# Fitting a Nanobody to a Mixed Charged and Greasy Surface on a Bacterial DUF523 Protein

The surface covered by the binder is a patch of helices, edged by a short stretch of strand and a few loops. It mixes oily side chains with charged ones of both signs, so a good partner must fill hydrophobic ground and answer charges at the same time. The target is a DUF523 domain-containing protein from bacteria, and the binder is a nanobody, a single antibody domain that reaches its target mainly through three loops, CDR1, CDR2 and CDR3. Every structure and every outcome below was computed by a model, and none was measured in a laboratory.

Target sequence: MAAILVSACLLGHRCRYDGKVPAHLPCLAGKGEVVPFCPEVAGGLPTPRPPAEIVGGEGKDVLDGRARVVTNTGTDVTKEFLTGAEEALSLCRQRGIKKALLKSRSPSCSATLIYDGTYSGRLRRGEGVTAALLRRAGIEVEDW

Starting nanobody sequence: EVQLVESGGGLVQAGGSLRLSCVASGITISNNRMAWYRQPPGNERDWVATIFRELTFYADSVKGRFTVSRDNAKNTLYLQMNSLEPEDTATYYCWDIDNDIWGQGTLVTVSS

The predicted pose of the binder on its target:
Amino acid sequence: MAAILVSACLLGHRCRYDGKVPAHLPCLAGKGEVVPFCPEVAGGLPTPRPPAEIVGGEGKDVLDGRARVVTNTGTDVTKEFLTGAEEALSLCRQRGIKKALLKSRSPSCSATLIYDGTYSGRLRRGEGVTAALLRRAGIEVEDW
Amino acid sequence: EVQLVESGGGLVQAGGSLRLSCVASGITISNNRMAWYRQPPGNERDWVATIFRELTFYADSVKGRFTVSRDNAKNTLYLQMNSLEPEDTATYYCWDIDNDIWGQGTLVTVSS
Repeated sequence: MAAILVSACLLGHRCRYDGKVPAHLPCLAGKGEVVPFCPEVAGGLPTPRPPAEIVGGEGKDVLDGRARVVTNTGTDVTKEFLTGAEEALSLCRQRGIKKALLKSRSPSCSATLIYDGTYSGRLRRGEGVTAALLRRAGIEVEDW
Repeated sequence: EVQLVESGGGLVQAGGSLRLSCVASGITISNNRMAWYRQPPGNERDWVATIFRELTFYADSVKGRFTVSRDNAKNTLYLQMNSLEPEDTATYYCWDIDNDIWGQGTLVTVSS
């Protein structure tokens, strides 16, 4: 059974921007080998860190060079996000991973909803940077 | 002095191939987001391709025909263009997105 990539915070790792773990964790029993991964930490970002949002689009726009990922303090962290996404894809290719379960509402991991770039708590439909890259590579992405 | 200098443009018949080069000096491009854009005669610049590290991305109009690559030892960005069509006629520019530096362009003309 092929392994599944899972956002590390969904497995109880304290790697979110705020250092917290989600209140409700998924049941992964019977899913085969679970491979934890945090794209933001893999891209070189510390825990904790200022929250970041995608400005100028969604994850696909960041990949294409049209959008940026910026913290609420004004720091451009686009390269860190792209580096983490590249590492996620590399890991998936090395391990034959065809499916990923990623944390929703994350500018890196979400497959469905992201913050809208105004740092106001508003959400819109869109993908995070890692989610967009994995989908372009043919990996099935689901968020939690 | 910081520069990007494109070369390799020219006249080519439809169906042909060209390889463009963009040589960087005064900056190192190996860890930057780099892109190719093109400006068809009388039109605005259009995105062609983006590269960051090993990640490459393409506009739908060139996907499968064009390949962007980089040689870090030569500090050079490349665009391999295959199966060229008259619609690919344009001045091609390289852009260092992170430093916001453009080259001066190289003209590609594809005749039918």

Residues are numbered sequentially along each chain as shown, not by an antibody scheme.

In the starting model, the binder's CDR1 lay near K79 of the target. The backbone of N31 and the side chain of N32 both hydrogen-bonded to K79, while R33 hydrogen-bonded to the backbone of A67 and lay against T78 and L82. In CDR2, T50 hydrogen-bonded to the backbone of D64, as did the framework residue W47. F52 covered K79 and L82, R53 formed a salt bridge with E86, and the backbone of E54 hydrogen-bonded to E86. L55 sat against E86 and L133, and F57 against L63, L133 and R136. From CDR3, D98 formed a salt bridge with K79. This was the first reference.

## 1. T50S

The first design carried T50S in CDR2, and the predicted effect was strongly negative. The reference stayed as it was. T50 had hydrogen-bonded to the backbone of the target's D64 and rested against that residue. Serine keeps the hydroxyl group but lacks threonine's methyl, so lost contact with D64 may have contributed. The model gave no dependable placement for S50, which leaves that reason tentative.

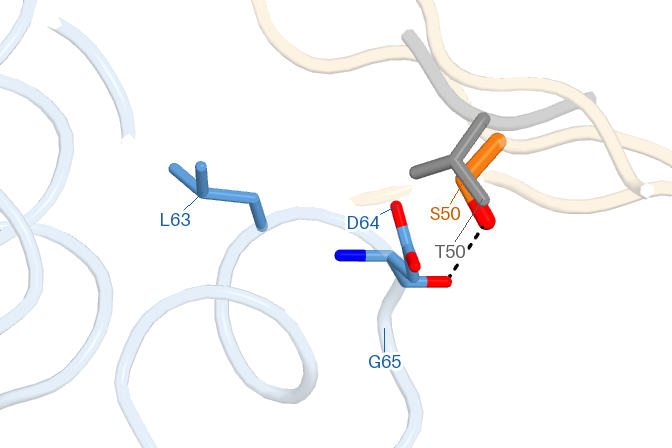
Close-up of T50S near L63, D64 and G65 of the target, with the old side chain in gray, the new one in orange and the target's residues in blue. Dashes in these pictures mark polar contacts in a single prediction; a bond that most other predictions lack is treated as absent in the text.

## 2. E54K

This design carried E54K, also in CDR2. The predicted effect was positive, and the mutation was carried forward into a new reference. Position 54 touched the target's E86 through its backbone, and that hydrogen bond was still there with lysine in place. What changed was the charge of the side chain, from negative to positive. Beside an acidic residue such as E86, a positive charge is probably the more comfortable neighbor, although the model showed no new salt bridge.

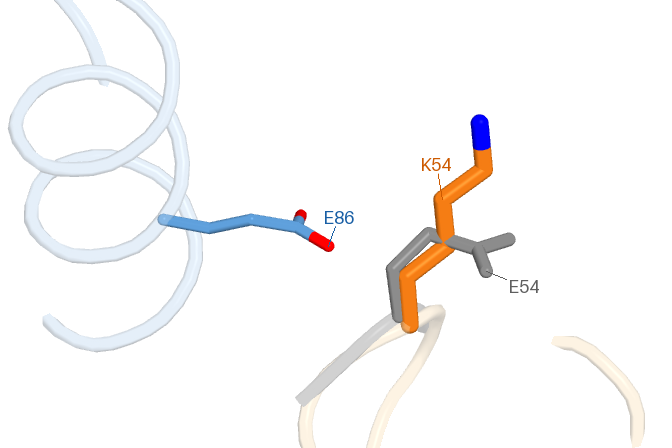
Close-up of E54K beside E86 of the target.

## 3. F57W

Here F57W exchanged one aromatic CDR2 residue for a larger one, with a strongly negative predicted effect. The E54K design remained the reference. F57 had lain against L63, L133 and R136 of the target, a largely hydrophobic site. Tryptophan is also aromatic and could in principle suit such a site, but its extra bulk may not have fitted. No reliable position was predicted for W57, so the contacts cannot settle the matter.

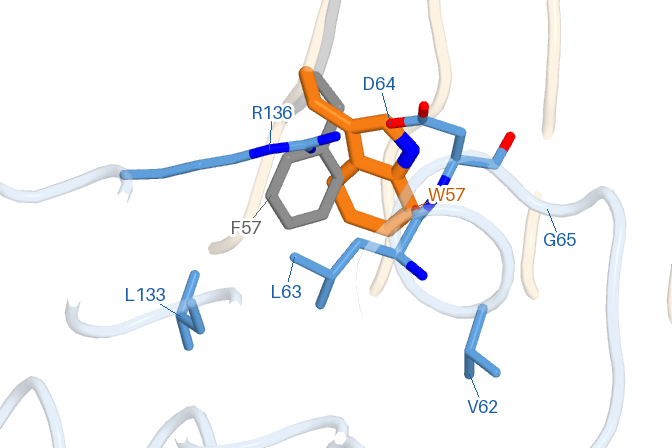
Close-up of F57W, laid onto the earlier design's pose, near V62, L63, D64, G65, L133 and R136 of the target.

## 4. L55D + F57W

Two CDR2 mutations came together in this design, L55D and F57W, and the predicted effect was again strongly negative. The reference did not change. L55 had covered the target's E86 and L133, while F57 had reached L63, L133 and R136. Aspartate would bring a negative charge toward the acidic E86 and give up leucine's oily surface, a likely handicap. F57W had already fared badly alone, however, so this pair cannot show how much L55D added.

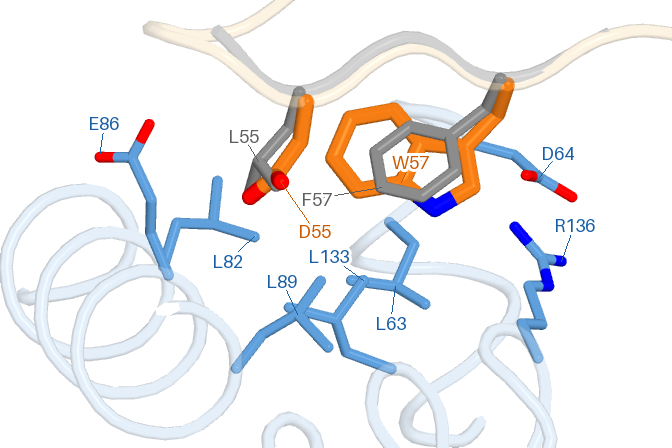
Close-up of L55D and F57W, laid onto the earlier design's pose, near L63, D64, L82, E86, L89, L133 and R136 of the target.

## 5. F52P + D98V

This design joined F52P in CDR2 to D98V in CDR3. The predicted effect was strongly negative, and the reference was kept. F52 had spread over K79 and L82 of the target, and D98 had formed a salt bridge with the same K79. Proline is smaller and not aromatic, and valine has no charge to offer a lysine, so either change could have hurt. Since they were made together, the loss cannot be divided between them.

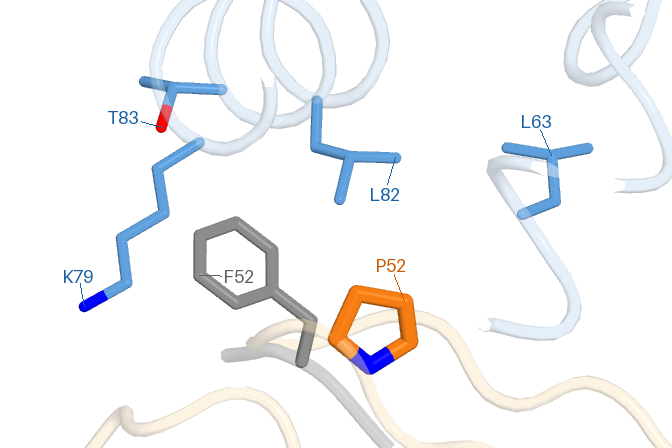
Close-up of F52P, laid onto the earlier design's pose, near L63, K79, L82 and T83 of the target.

## 6. R33L

R33L replaced a charged CDR1 residue with an oily one, and the predicted effect was strongly negative. The reference stood. R33 had hydrogen-bonded to the backbone of the target's A67 while resting against T78 and L82. Leucine might still have touched L82, but its side chain cannot form a hydrogen bond, which probably left A67 without its partner.

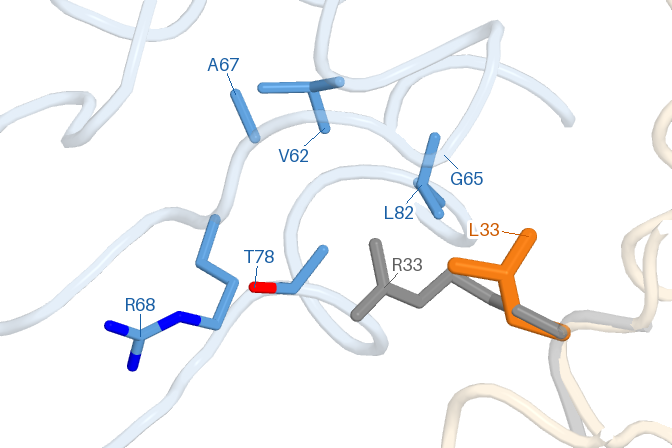
Close-up of R33L, laid onto the earlier design's pose, near V62, G65, A67, R68, T78 and L82 of the target.

## 7. L55P

In this design L55P was the only mutation, and the predicted effect was strongly negative, so the reference was retained. L55 had covered E86 and L133 of the target. Proline is also nonpolar, but it is smaller than leucine and may have filled less of that space. With no trustworthy pose for P55, the model did not show which contacts, if any, survived.

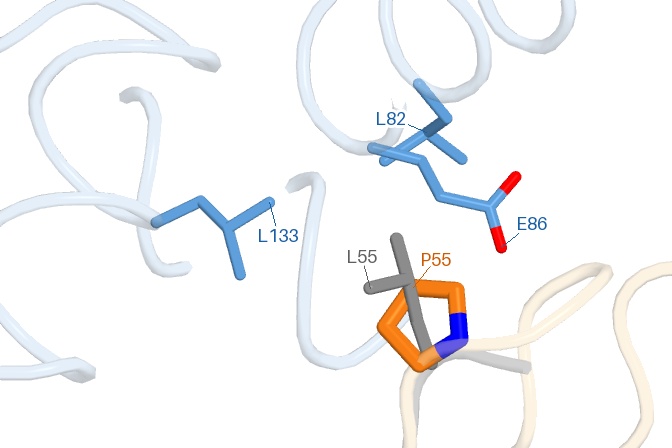
Close-up of L55P, laid onto the earlier design's pose, near L82, E86 and L133 of the target.

## 8. N31H + I97T

The next design paired N31H in CDR1 with I97T in CDR3. Its predicted effect was strongly negative, and nothing was carried forward. N31 had hydrogen-bonded to the target's K79 through its backbone, and I97 had rested against G65. Threonine is smaller and more polar than isoleucine, which may have weakened the contact with G65. The role of N31H is unclear, and the pair does not reveal which mutation mattered more.

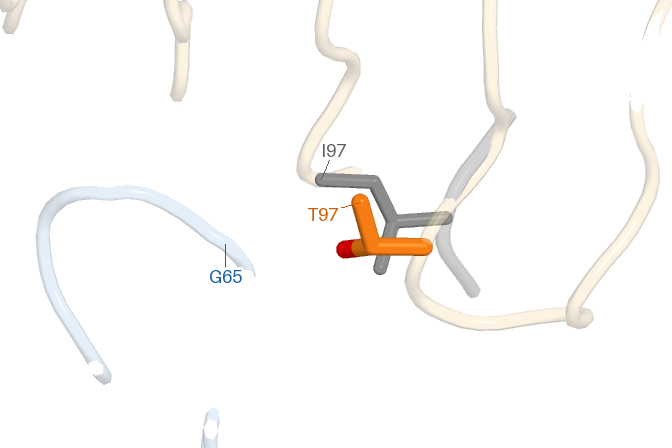
Close-up of I97T near G65 of the target.

## 9. R53I

R53I removed a positive charge from CDR2, and the predicted effect was strongly negative. The reference was unchanged. R53 had formed a salt bridge with the target's E86 and lain against it. Isoleucine is uncharged, so it could not have replaced that salt bridge, a probable cause of the loss.

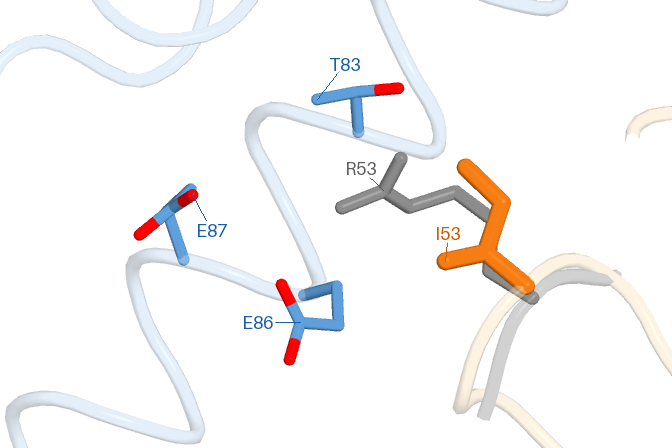
Close-up of R53I near T83, E86 and E87 of the target.

## 10. T50V + R53Y

Two CDR2 positions changed at once here, through T50V and R53Y, and the predicted effect was strongly negative. The reference remained in place. T50 had hydrogen-bonded to the backbone of D64, and R53 had formed its salt bridge with E86. Valine is close to threonine in size but has no hydroxyl, and tyrosine lacks arginine's positive charge. Each mutation thus removed a plausible source of predicted binding, though their shares cannot be separated.

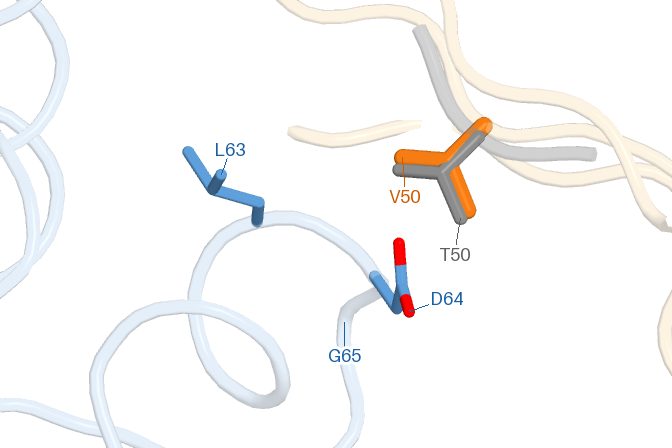
Close-up of T50V near L63, D64 and G65 of the target.

## 11. L55A + D98Y

L55A in CDR2 and D98Y in CDR3 were combined in this design. The predicted effect was strongly negative, and the reference carried on unaltered. L55 had covered E86 and L133 of the target, whereas D98 had formed a salt bridge with K79. Alanine offers much less oily surface than leucine, and tyrosine does not normally carry the negative charge that had answered K79. Either loss might explain the result, and the design does not distinguish them.

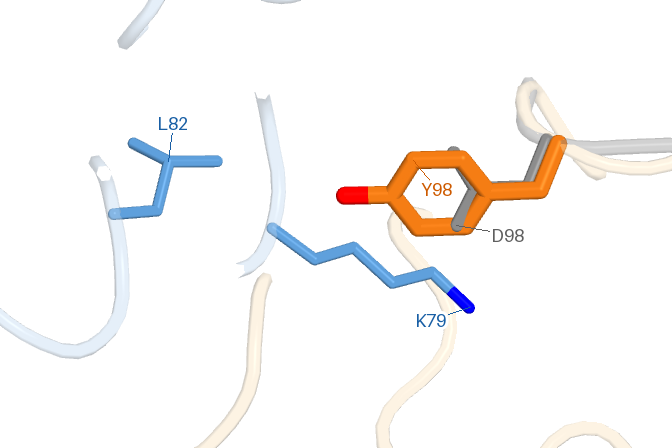
Close-up of D98Y, laid onto the earlier design's pose, near K79 and L82 of the target.

## 12. N31Q + N32E

This design changed two neighbors in CDR1, N31Q and N32E. The predicted effect was positive, and both mutations joined E54K in a new reference. The backbone of residue 31 still hydrogen-bonded to the target's K79. At position 32, a hydrogen bond from asparagine gave way to a salt bridge from glutamate, a natural match for a lysine.

Other contacts shifted too. R33 gained a hydrogen bond to the backbone of V62, while D98 lost its salt bridge with K79 and now lay close to D76, another negative charge. The new salt bridge probably helped, but the two mutations were not tested apart.

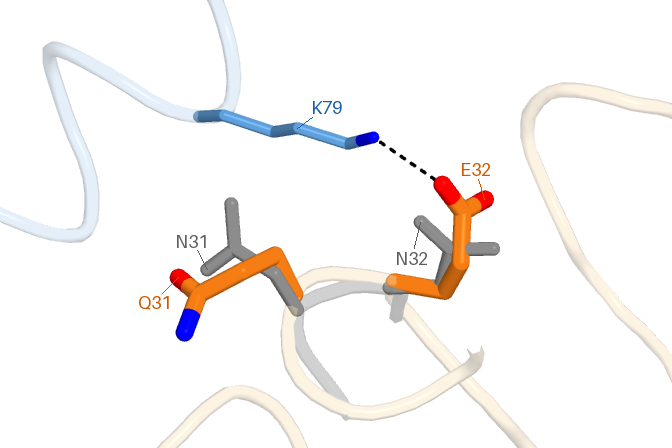
Close-up of N31Q and N32E at K79 of the target.

## 13. R33I

R33I was tried against the new reference, and the predicted effect was strongly negative. The reference held. R33 now hydrogen-bonded to the backbone of both V62 and A67 on the target and still lay against T78 and L82. Isoleucine, like the leucine tried earlier, has no side-chain group able to make those hydrogen bonds, which likely counted against it.

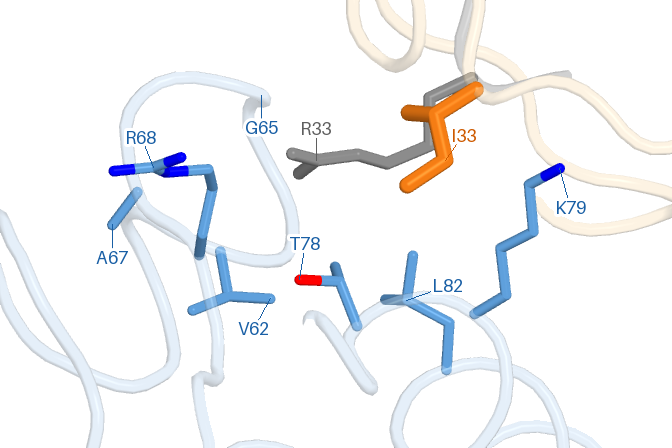
Close-up of R33I near V62, G65, A67, R68, T78, K79 and L82 of the target.

## 14. T50S

T50S returned, this time in the newer reference, and the predicted effect was once more strongly negative. No change was kept. Here the model did place the residue: S50 kept the hydrogen bond to the backbone of the target's D64 but no longer rested against D64. R33 also lost its hydrogen bond to the backbone of V62. Threonine's additional methyl group therefore seems useful, though contacts this modest may not account for so large a drop.

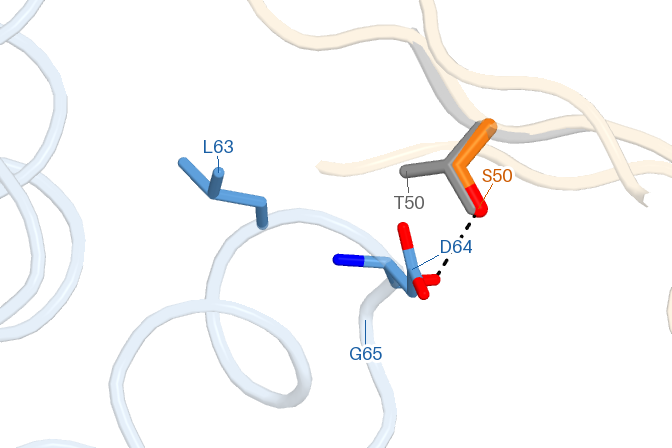
Close-up of T50S in the newer reference, near L63, D64 and G65 of the target.

## 15. R33K + F57Y

This design combined R33K in CDR1 with F57Y in CDR2, and the predicted effect was strongly negative. The reference was left alone. R33 had bonded to the backbone of V62 and A67, and F57 had covered L63, L133 and R136 of the target. Lysine keeps the positive charge and tyrosine the aromatic ring, so both were mild exchanges. Tyrosine's added polarity may have suited the oily site less well, but the contacts do not explain the result or assign it to either mutation.

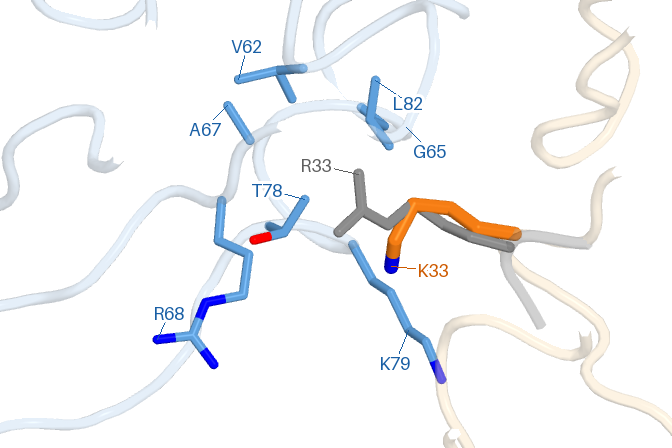
Close-up of R33K, laid onto the earlier design's pose, near V62, G65, A67, R68, T78, K79 and L82 of the target.

## 16. R53H + I97A

R53H in CDR2 and I97A in CDR3 were made together, with a strongly negative predicted effect, and the reference again stayed. R53 had held its salt bridge with the target's E86, and I97 had rested against G65. Histidine is usually uncharged near neutral pH, and alanine is smaller than isoleucine. Both changes could have weakened the modelled interface, but their separate effects are unknown.

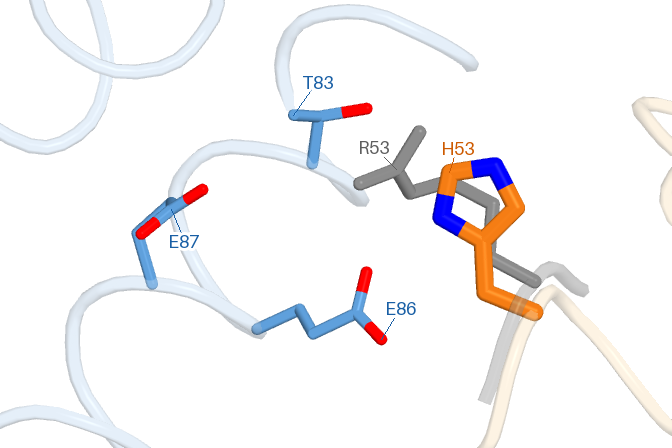
Close-up of R53H near T83, E86 and E87 of the target.

## The final design

The best design overall was the one carrying N31Q + N32E + E54K. Against the starting nanobody, its predicted effect was strongly positive, although the model was only moderately confident in its interface.

Final nanobody sequence: EVQLVESGGGLVQAGGSLRLSCVASGITISQERMAWYRQPPGNERDWVATIFRKLTFYADSVKGRFTVSRDNAKNTLYLQMNSLEPEDTATYYCWDIDNDIWGQGTLVTVSS

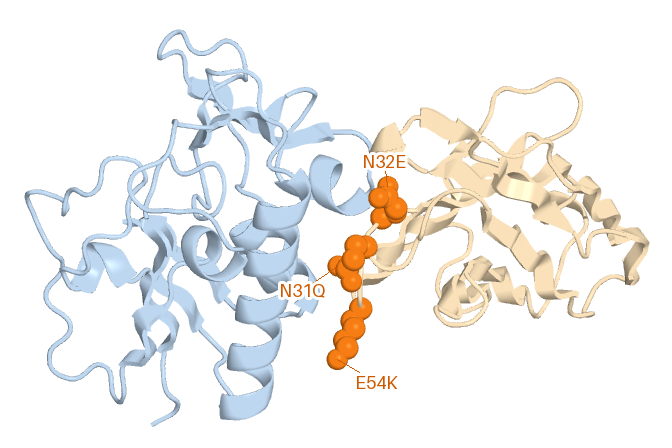
The whole final complex, with the target in pale blue, the binder in pale orange and the side chains that differ from the start shown as orange spheres.

## What this target wants from a binder

The predictions favor matching charges across the surface. Near the target's K79, they favor a negative side chain at position 32, with the caution that N32E was tested only alongside N31Q. Near E86, they favor arginine at 53, since isoleucine alone, and tyrosine and histidine in pairs, all fared much worse. They also favor lysine over glutamate at 54.

Position 33 favors arginine, which can hydrogen-bond to the target's backbone while covering T78 and L82. Leucine and isoleucine each failed to match it in the predictions, and lysine did no better in a pair. Position 50 favors threonine, whose hydroxyl and methyl both seem to matter: serine fell short twice, and valine did so in a pair.

On the oily ground around L63, L82 and L133, the predictions favor phenylalanine at 57 and leucine at 55. Tryptophan at 57 and proline at 55 were each unfavorable alone. Phenylalanine at 52 and isoleucine at 97 also look worth keeping, but their replacements were tested only in pairs.

D98 remains an open question. Its replacements were tried only in pairs, and before N31Q + N32E, when it still held K79. In the final model it lies near the like-charged D76. Above all, the predictions advise against removing charges that have partners, placing negative charge near E86, or trimming the side chains that cover the oily patch.